Side-chain substitutions in a minibinder against a Dehalococcoidia protein

A helical tyrosine, its broad ring available to several binder side chains at once, marks the site studied here on a phosphomevalonate dehydratase small subunit-like domain-containing protein from unclassified Dehalococcoidia. The site also includes a polar loop and a largely nonpolar helix.

Target sequence: MENITLKGRSASKGLAEGEAMVTHDAISFLSDISVTEGIITSPQSKCKGQSVSDKILVFPTGRGSTADPYGFYMLKKAGKAPGAVINIDANPTTVAGAIISNTPMVYKLDENPLDVIETGDHVLVDGNEGIVIITKKKGANDGRAS

Starting minibinder, 91 residues: SEEDRIFELHLEIIRRYVRVAKRARRIPDPEERRKYVREEAKFIRDLMEENGLNPLNGMPPDELGSQLEEILTRFVAKLEQSDFFAEFLDD

The predicted pose of the binder on its target:
Amino acid sequence: MENITLKGRSASKGLAEGEAMVTHDAISFLSDISVTEGIITSPQSKCKGQSVSDKILVFPTGRGSTADPYGFYMLKKAGKAPGAVINIDANPTTVAGAIISNTPMVYKLDENPLDVIETGDHVLVDGNEGIVIITKKKGANDGRAS
Amino acid sequence: SEEDRIFELHLEIIRRYVRVAKRARRIPDPEERRKYVREEAKFIRDLMEENGLNPLNGMPPDELGSQLEEILTRFVAKLEQSDFFAEFLDD
């Protein structure tokens, strides 16, 4: 199986594609990510030290800080923001950040994206239609795919 | 609980973001629109300060106000980019 299509709701319009980065932790864009470096800083995160920059960032939901739109926008201005966001459930503070940063965002997909998408998969996010297309890295453990 | 109260306050601030954006888009004069957004940013700043919600690491109130004005200005311009907020609050 090479391509999987999921359908859900659009939180922020636009089209983006890239390498998926999946975490099971809720994210605060101000508290959990260095806004100048774009690196996960939460000490409990298995993704600590990894860059969100240009990734298709997949996580369950935001933590709901009203500073998260600011944190997201600071990442965007620094050129370190994710290329798109996929959530299970959308938090309004995350959505506000995504739209002011011109970042496509989709949520409430017809399958749980944490079950379908793995870090390193190629993912296209169509925030105009609420569609996510996943190209699995199945059978490939290729260092070139970095 | 105190955690529940703070969570609800964050939701109210985001609801106000949406209300401000919807109202600002109905102001035809750009200078009046900018003035409205600036005044609402000051209100949200004051609300945050009164409730200990300055999460920008102790950013001075004037700088917080300016950052909120920028965020709201972008939100006004981008509201139509989100089907999420189209249903979030009706005026």

All structures and effects described are model predictions, untested by experiment. Initially, binder helix 1 meets target T66, a binder loop and helix 3 flank target Y70, and helices 3 and 4 cover the target helix spanning P92 to I100. Each candidate introduces binder substitutions into the working design, the best obtained so far.

P55→L replaces a loop proline that only grazes target L30 and A67. The predicted effect on binding is favorable, and the substitution is retained. Leucine rests against target A67, suggesting that its longer nonpolar side chain reaches this small residue more easily.

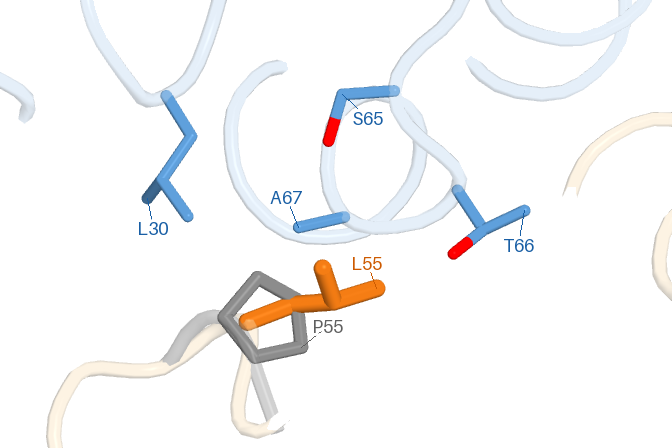
P55→L beside target L30, S65, T66 and A67, with the old side chain gray, the new one orange and target residues blue. Here and below, any dashes link polar atoms that lie close in one sampled model; the text goes by what most predictions agree on, which may be fewer bonds.

H10→Y alters a helix 1 residue hydrogen-bonded to target T66, while I71→W, R74→L and F75→W alter helix 3 residues surrounding target I100. The resulting binder is expected to grip far less firmly than the working design. No reliable complex emerges. The tryptophans may be too bulky, although no substitution is tested separately.

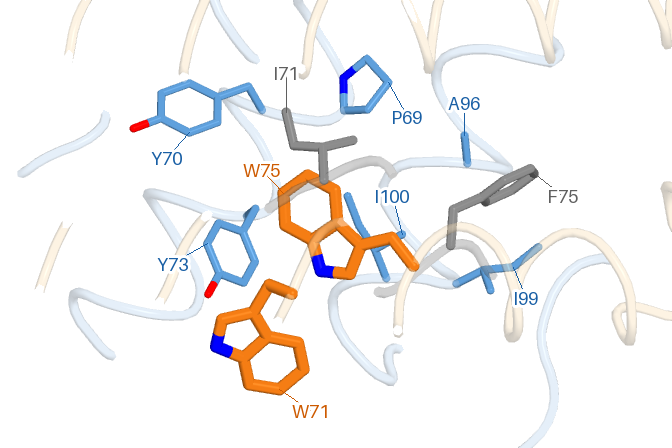
F75→W and I71→W near target Y70, Y73, A96 and I100.

The next candidate combines L55→I, beside target A67, with E70→K and F75→L in helix 3. Binder E70 hydrogen-bonds to target Y73 and forms a salt bridge with K77; binder F75 covers target A96, I99 and I100. The computed verdict is destabilizing for binding. I55 touches target T66 and A67, but L75 reaches only I100 and K70 has no stable partner. Placing a positive charge near target K77 plausibly contributes.

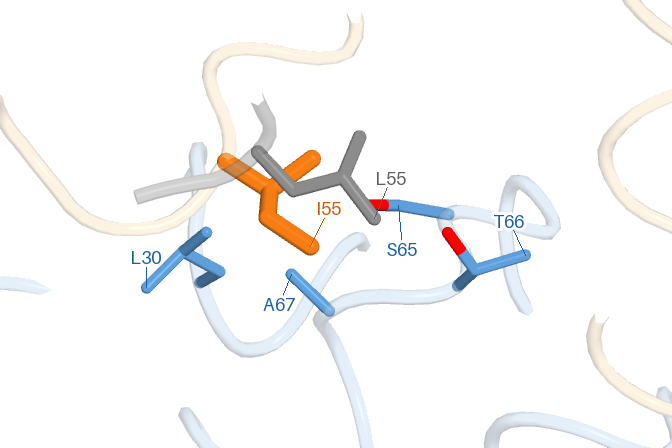
L55→I with target L30, S65, T66 and A67.

L55→H exchanges the loop leucine lying against target A67. This is predicted to be strongly detrimental to binding. The binder cannot be placed with confidence, perhaps because a polar ring is a poor partner for alanine's methyl group.

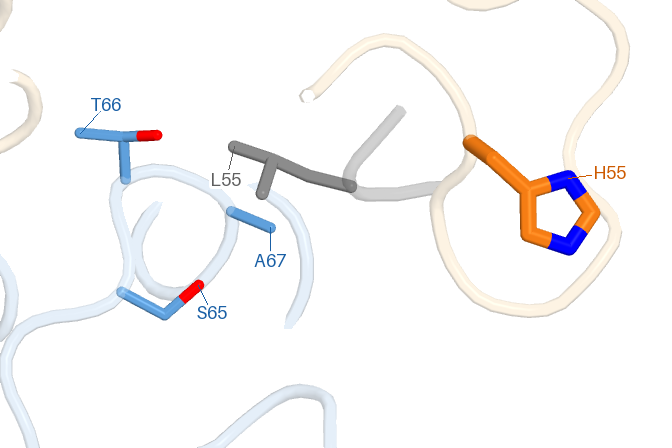
L55→H, superimposed on the earlier design's pose, near target S65, T66 and A67.

H10→D, L56→F, R74→L and F84→A span the interface. The original residues touch, respectively, target S65 and T66; L30 and Y70; Y73 and I100; and a pocket of A90, P92, V95 and Y107. In the model, the set impairs binding. Its bound geometry is uncertain, but shrinking binder F84 to alanine would presumably leave the pocket unfilled.

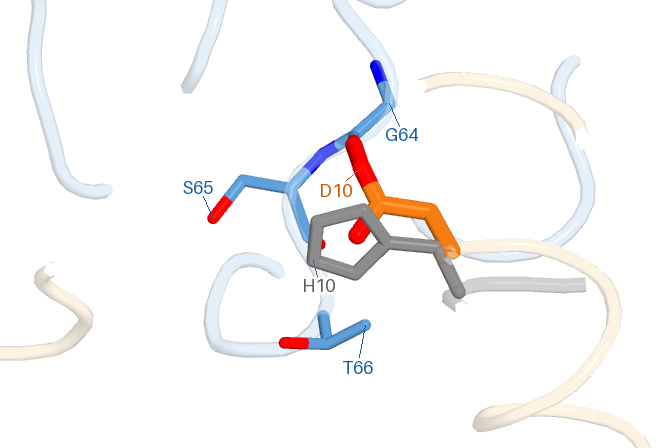
H10→D beside target G64, S65 and T66.

F85→E replaces a helix 4 ring that covers target P92, V95, A96 and I99. The predicted effect on binding is severely detrimental. No dependable bound arrangement is found. Burying a carboxylate on this nonpolar patch would likely strip away its water without supplying a compensating partner.

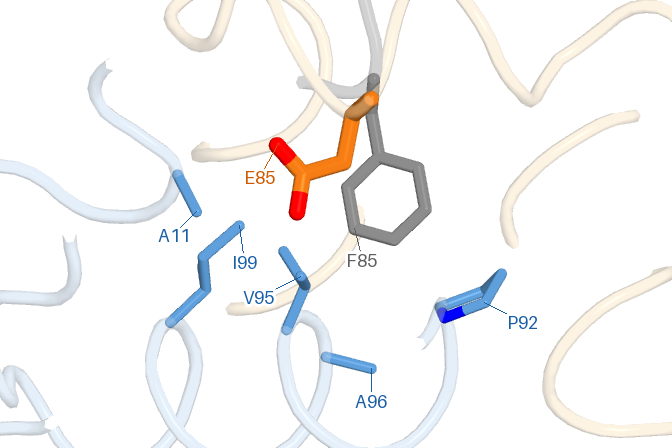
F85→E with target P92, V95, A96 and I99.

L56→T changes the loop contact with target L30 and Y70, while F84→V, F85→M and F88→I replace the helix 4 rings around target P92. Together they yield a binder modelled to hold the target much less firmly. Its placement is unresolved; a collective loss of nonpolar surface is a reasonable explanation.

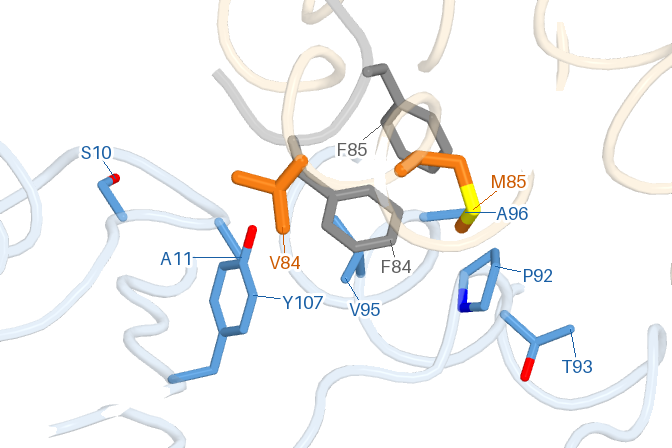
F84→V and F85→M, overlaid on the earlier design's pose, near target P92, V95, A96 and Y107.

I71→M alters the helix 3 contact with target Y70 and I100, and F84→L alters the residue in the target's Y107 pocket. The pair is computed to be strongly destabilizing for binding. No trustworthy contacts are available, but since both substitutions preserve hydrophobicity, shape probably matters.

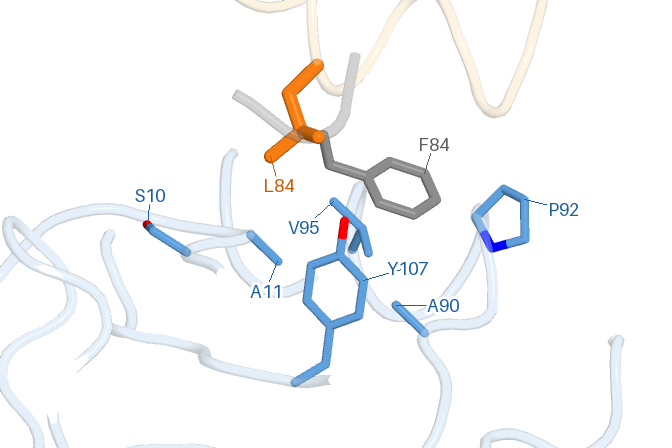
F84→L among target A90, P92, V95 and Y107.

K78→I replaces a helix 3 lysine that lies on target I99 and hydrogen-bonds to N102; D83→Y replaces a helix 4 aspartate that brushes target S10. The combination is expected to be highly detrimental to binding. The model settles on no clear complex, leaving the cause open, although isoleucine cannot supply the lysine's hydrogen bond.

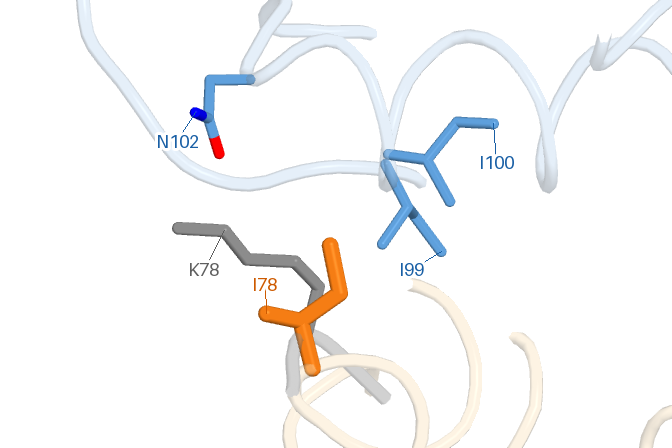
K78→I beside target I99, I100 and N102.

F85→N puts a small, uncharged amide in place of the ring over target P92, V95, A96 and I99. By prediction, it greatly impairs binding. The bound orientation is again uncertain. Taken with the glutamate result, this suggests that the patch disfavors polar side chains even without a charge.

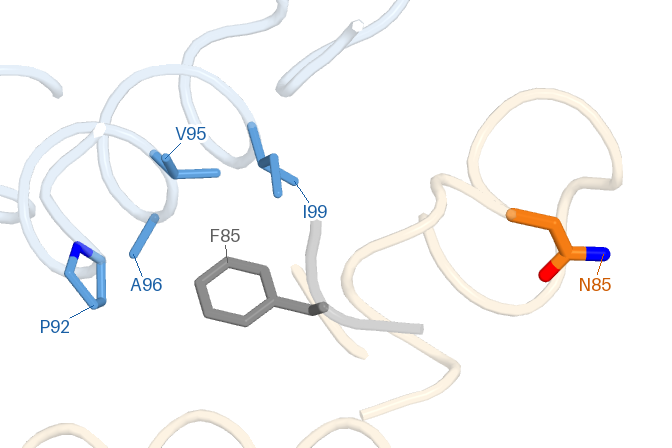
F85→N, placed on the earlier design's pose, with target P92, V95, A96 and I99.

H10→N, L55→P, Q67→R and Q81→N change residues that contact, respectively, target S65 and T66, A67, Y70, and the backbone of K13. Their computed effect on binding is favorable, and all are carried forward, including the restored proline. N10 touches target T66 without histidine's hydrogen bonds, P55 meets target A67, R67 lies against target Y70, and N81 preserves the backbone hydrogen bond. Arginine may pair well with the aromatic ring, but the contacts do not clearly explain the gain.

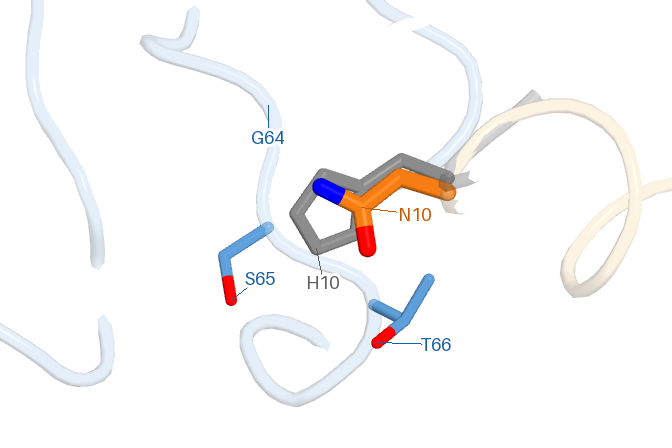
H10→N near target G64, S65 and T66.

R74→L and F75→L change neighbors in helix 3. The arginine touches target Y73 and I100 and hydrogen-bonds to the latter's backbone, while the phenylalanine spans target A96, I99 and I100. This candidate is predicted to grip more firmly and becomes the working design. Both leucines meet target I100, as binder K78 now does, and L74 still touches target Y73. Compact aliphatic groups may fit well together here, although each appeared earlier in an unfavorable combination.

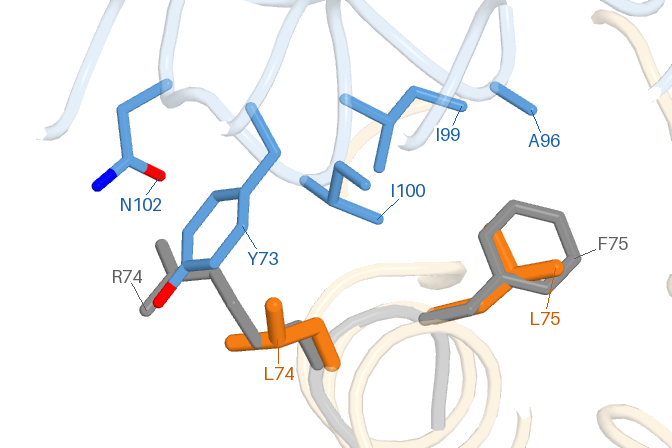
R74→L and F75→L with target Y73, A96, I99 and I100.

K78→G removes the side chain contacting target I99, I100 and N102, and D91→E changes the terminal residue, which has no persistent partner. The modelled verdict is neutral for binding, and neither is adopted. Glycine only skims target I99, and binder E91 remains unengaged. The lysine's hydrogen bond thus appears dispensable in this background.

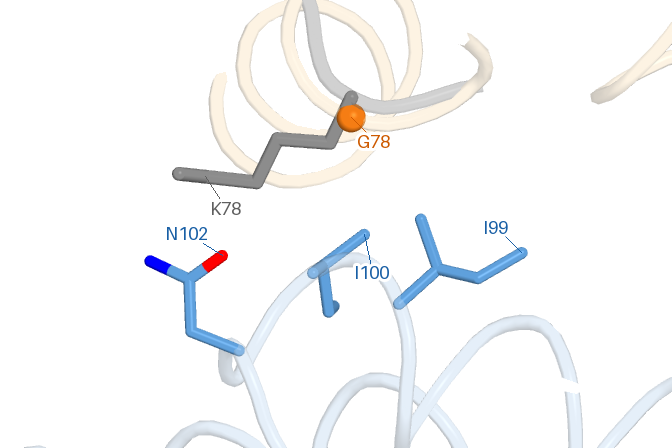
K78→G near target I99, I100 and N102.

I6→R and F7→K change helix 1 residues lacking stable target contacts, and F85→L changes the ring over target P92, V95, A96 and I99. The set is expected to benefit binding and is retained. R6 and K7 stay unengaged, while L85 keeps the ring's partners. Binder L75 gains target I99, and binder F84 gains target A11 and N91. A smaller, still nonpolar residue may let its neighbors settle closer, though the helix 1 changes could also contribute.

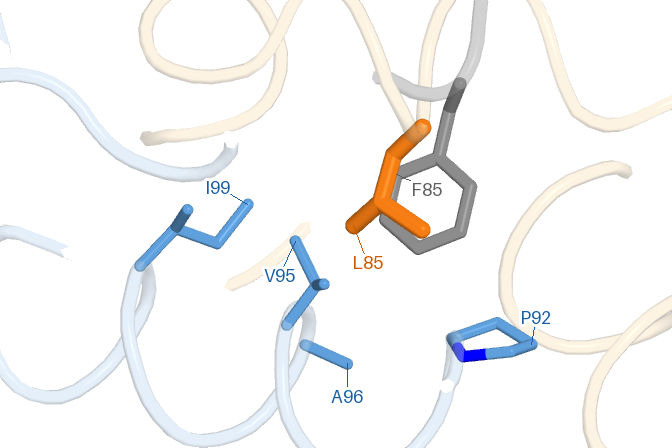
F85→L against target P92, V95, A96 and I99.

I71→V shortens a residue touching target Y70, Y73 and I100, E80→D shortens one that grazes target K13, and F88→H replaces a ring on target P92. In the model, these substitutions impair binding. V71 loses target Y73 and H88 makes no lasting contact, although binder L89 now reaches target P92. Binder L75 and F84 also lose target A96 and A11, respectively. Thinner nonpolar coverage is the likely cost.

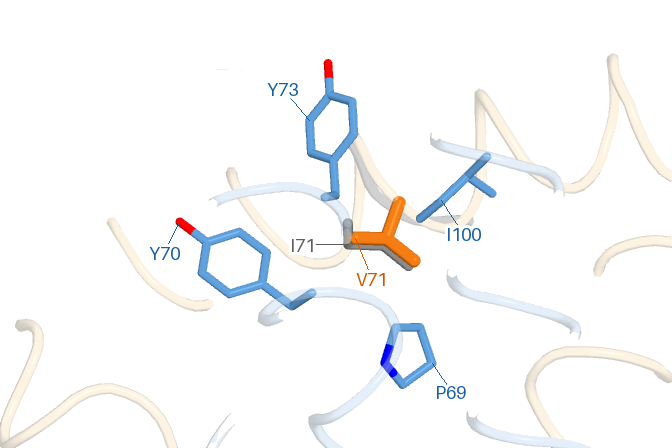
I71→V with target P69, Y70, Y73 and I100.

F84→L, now alone, replaces the ring enclosed by target A11, A90, N91, P92, V95 and Y107. Its predicted effect on binding is strongly detrimental. Leucine retains only target Y107, and contacts shift elsewhere along the interface. The pocket apparently needs the reach and flat surface of the ring.

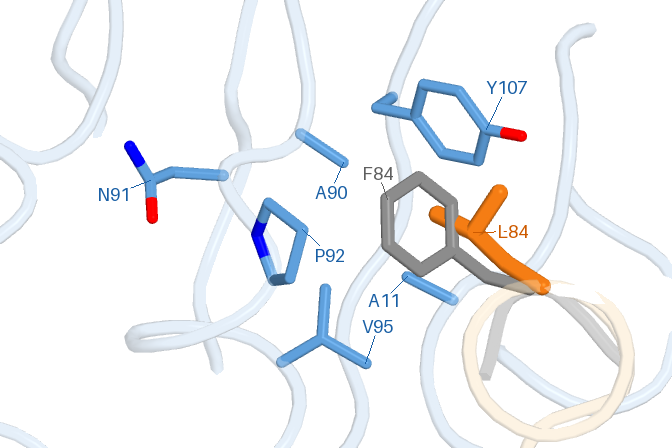
F84→L with target A11, A90, N91, P92, V95 and Y107.

L56→F enlarges the loop residue on target Y70, and I71→M replaces the branched residue touching target Y70, Y73 and I100. The pair yields a binder computed to grip more firmly, and both are kept. F56 spans target L30, A67 and Y70, while M71 meets target P69 and Y70. Together they may enclose the tyrosine more fully. The result also suggests that F84→L was the liability in its earlier pairing with I71→M.

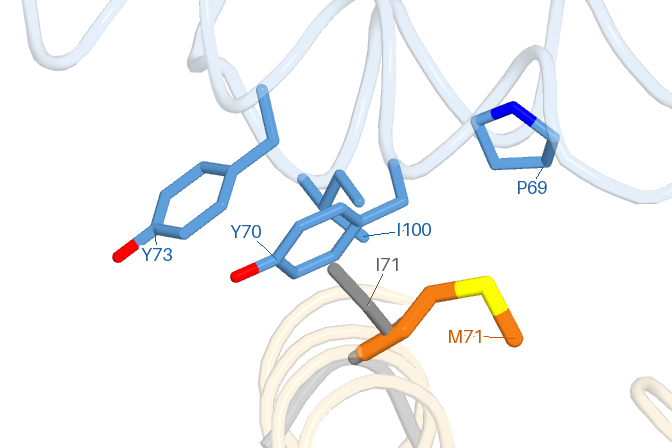
I71→M beside target P69, Y70, Y73 and I100.

This last candidate is the best overall, with a confidently modelled interface and much better predicted binding than the start. It carries I6→R, F7→K, H10→N, L56→F, Q67→R, I71→M, R74→L, F75→L, Q81→N and F85→L.

Final sequence: SEEDRRKELNLEIIRRYVRVAKRARRIPDPEERRKYVREEAKFIRDLMEENGLNPFNGMPPDELGSRLEEMLTLLVAKLENSDFLAEFLDD

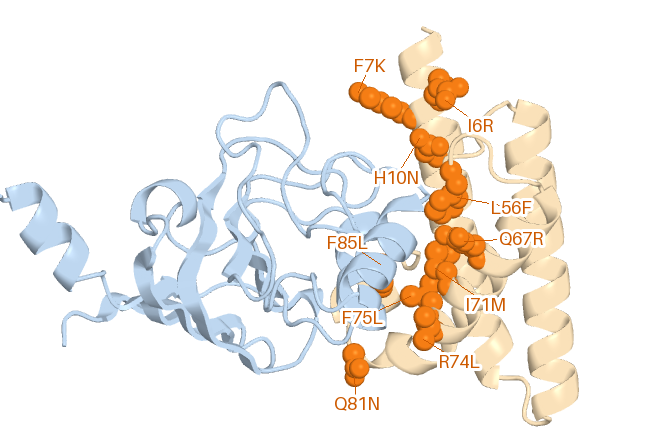
The final complex, with the target pale blue, the binder pale orange and side chains that differ from the start as orange spheres.

For this target, the predictions favor closely fitted nonpolar side chains. The clearest preferences are phenylalanine at binder position 84, filling the pocket beside target Y107, and a hydrophobic residue such as leucine at 85, over target P92 to I99. Evidence from combined substitutions supports leucines at binder 74 and 75 around target I100, binder F56, R67 and M71 around target Y70, and binder F88 on target P92. The favored polar contacts join binder E70 to target Y70, Y73 and K77, and binder Y17, N81 and S82 to the target backbone. The predictions argue against leucine at binder 84, polar or charged residues at 85 and histidine at 55 and, less conclusively, against a positive charge at 70 or paired tryptophans at 71 and 75.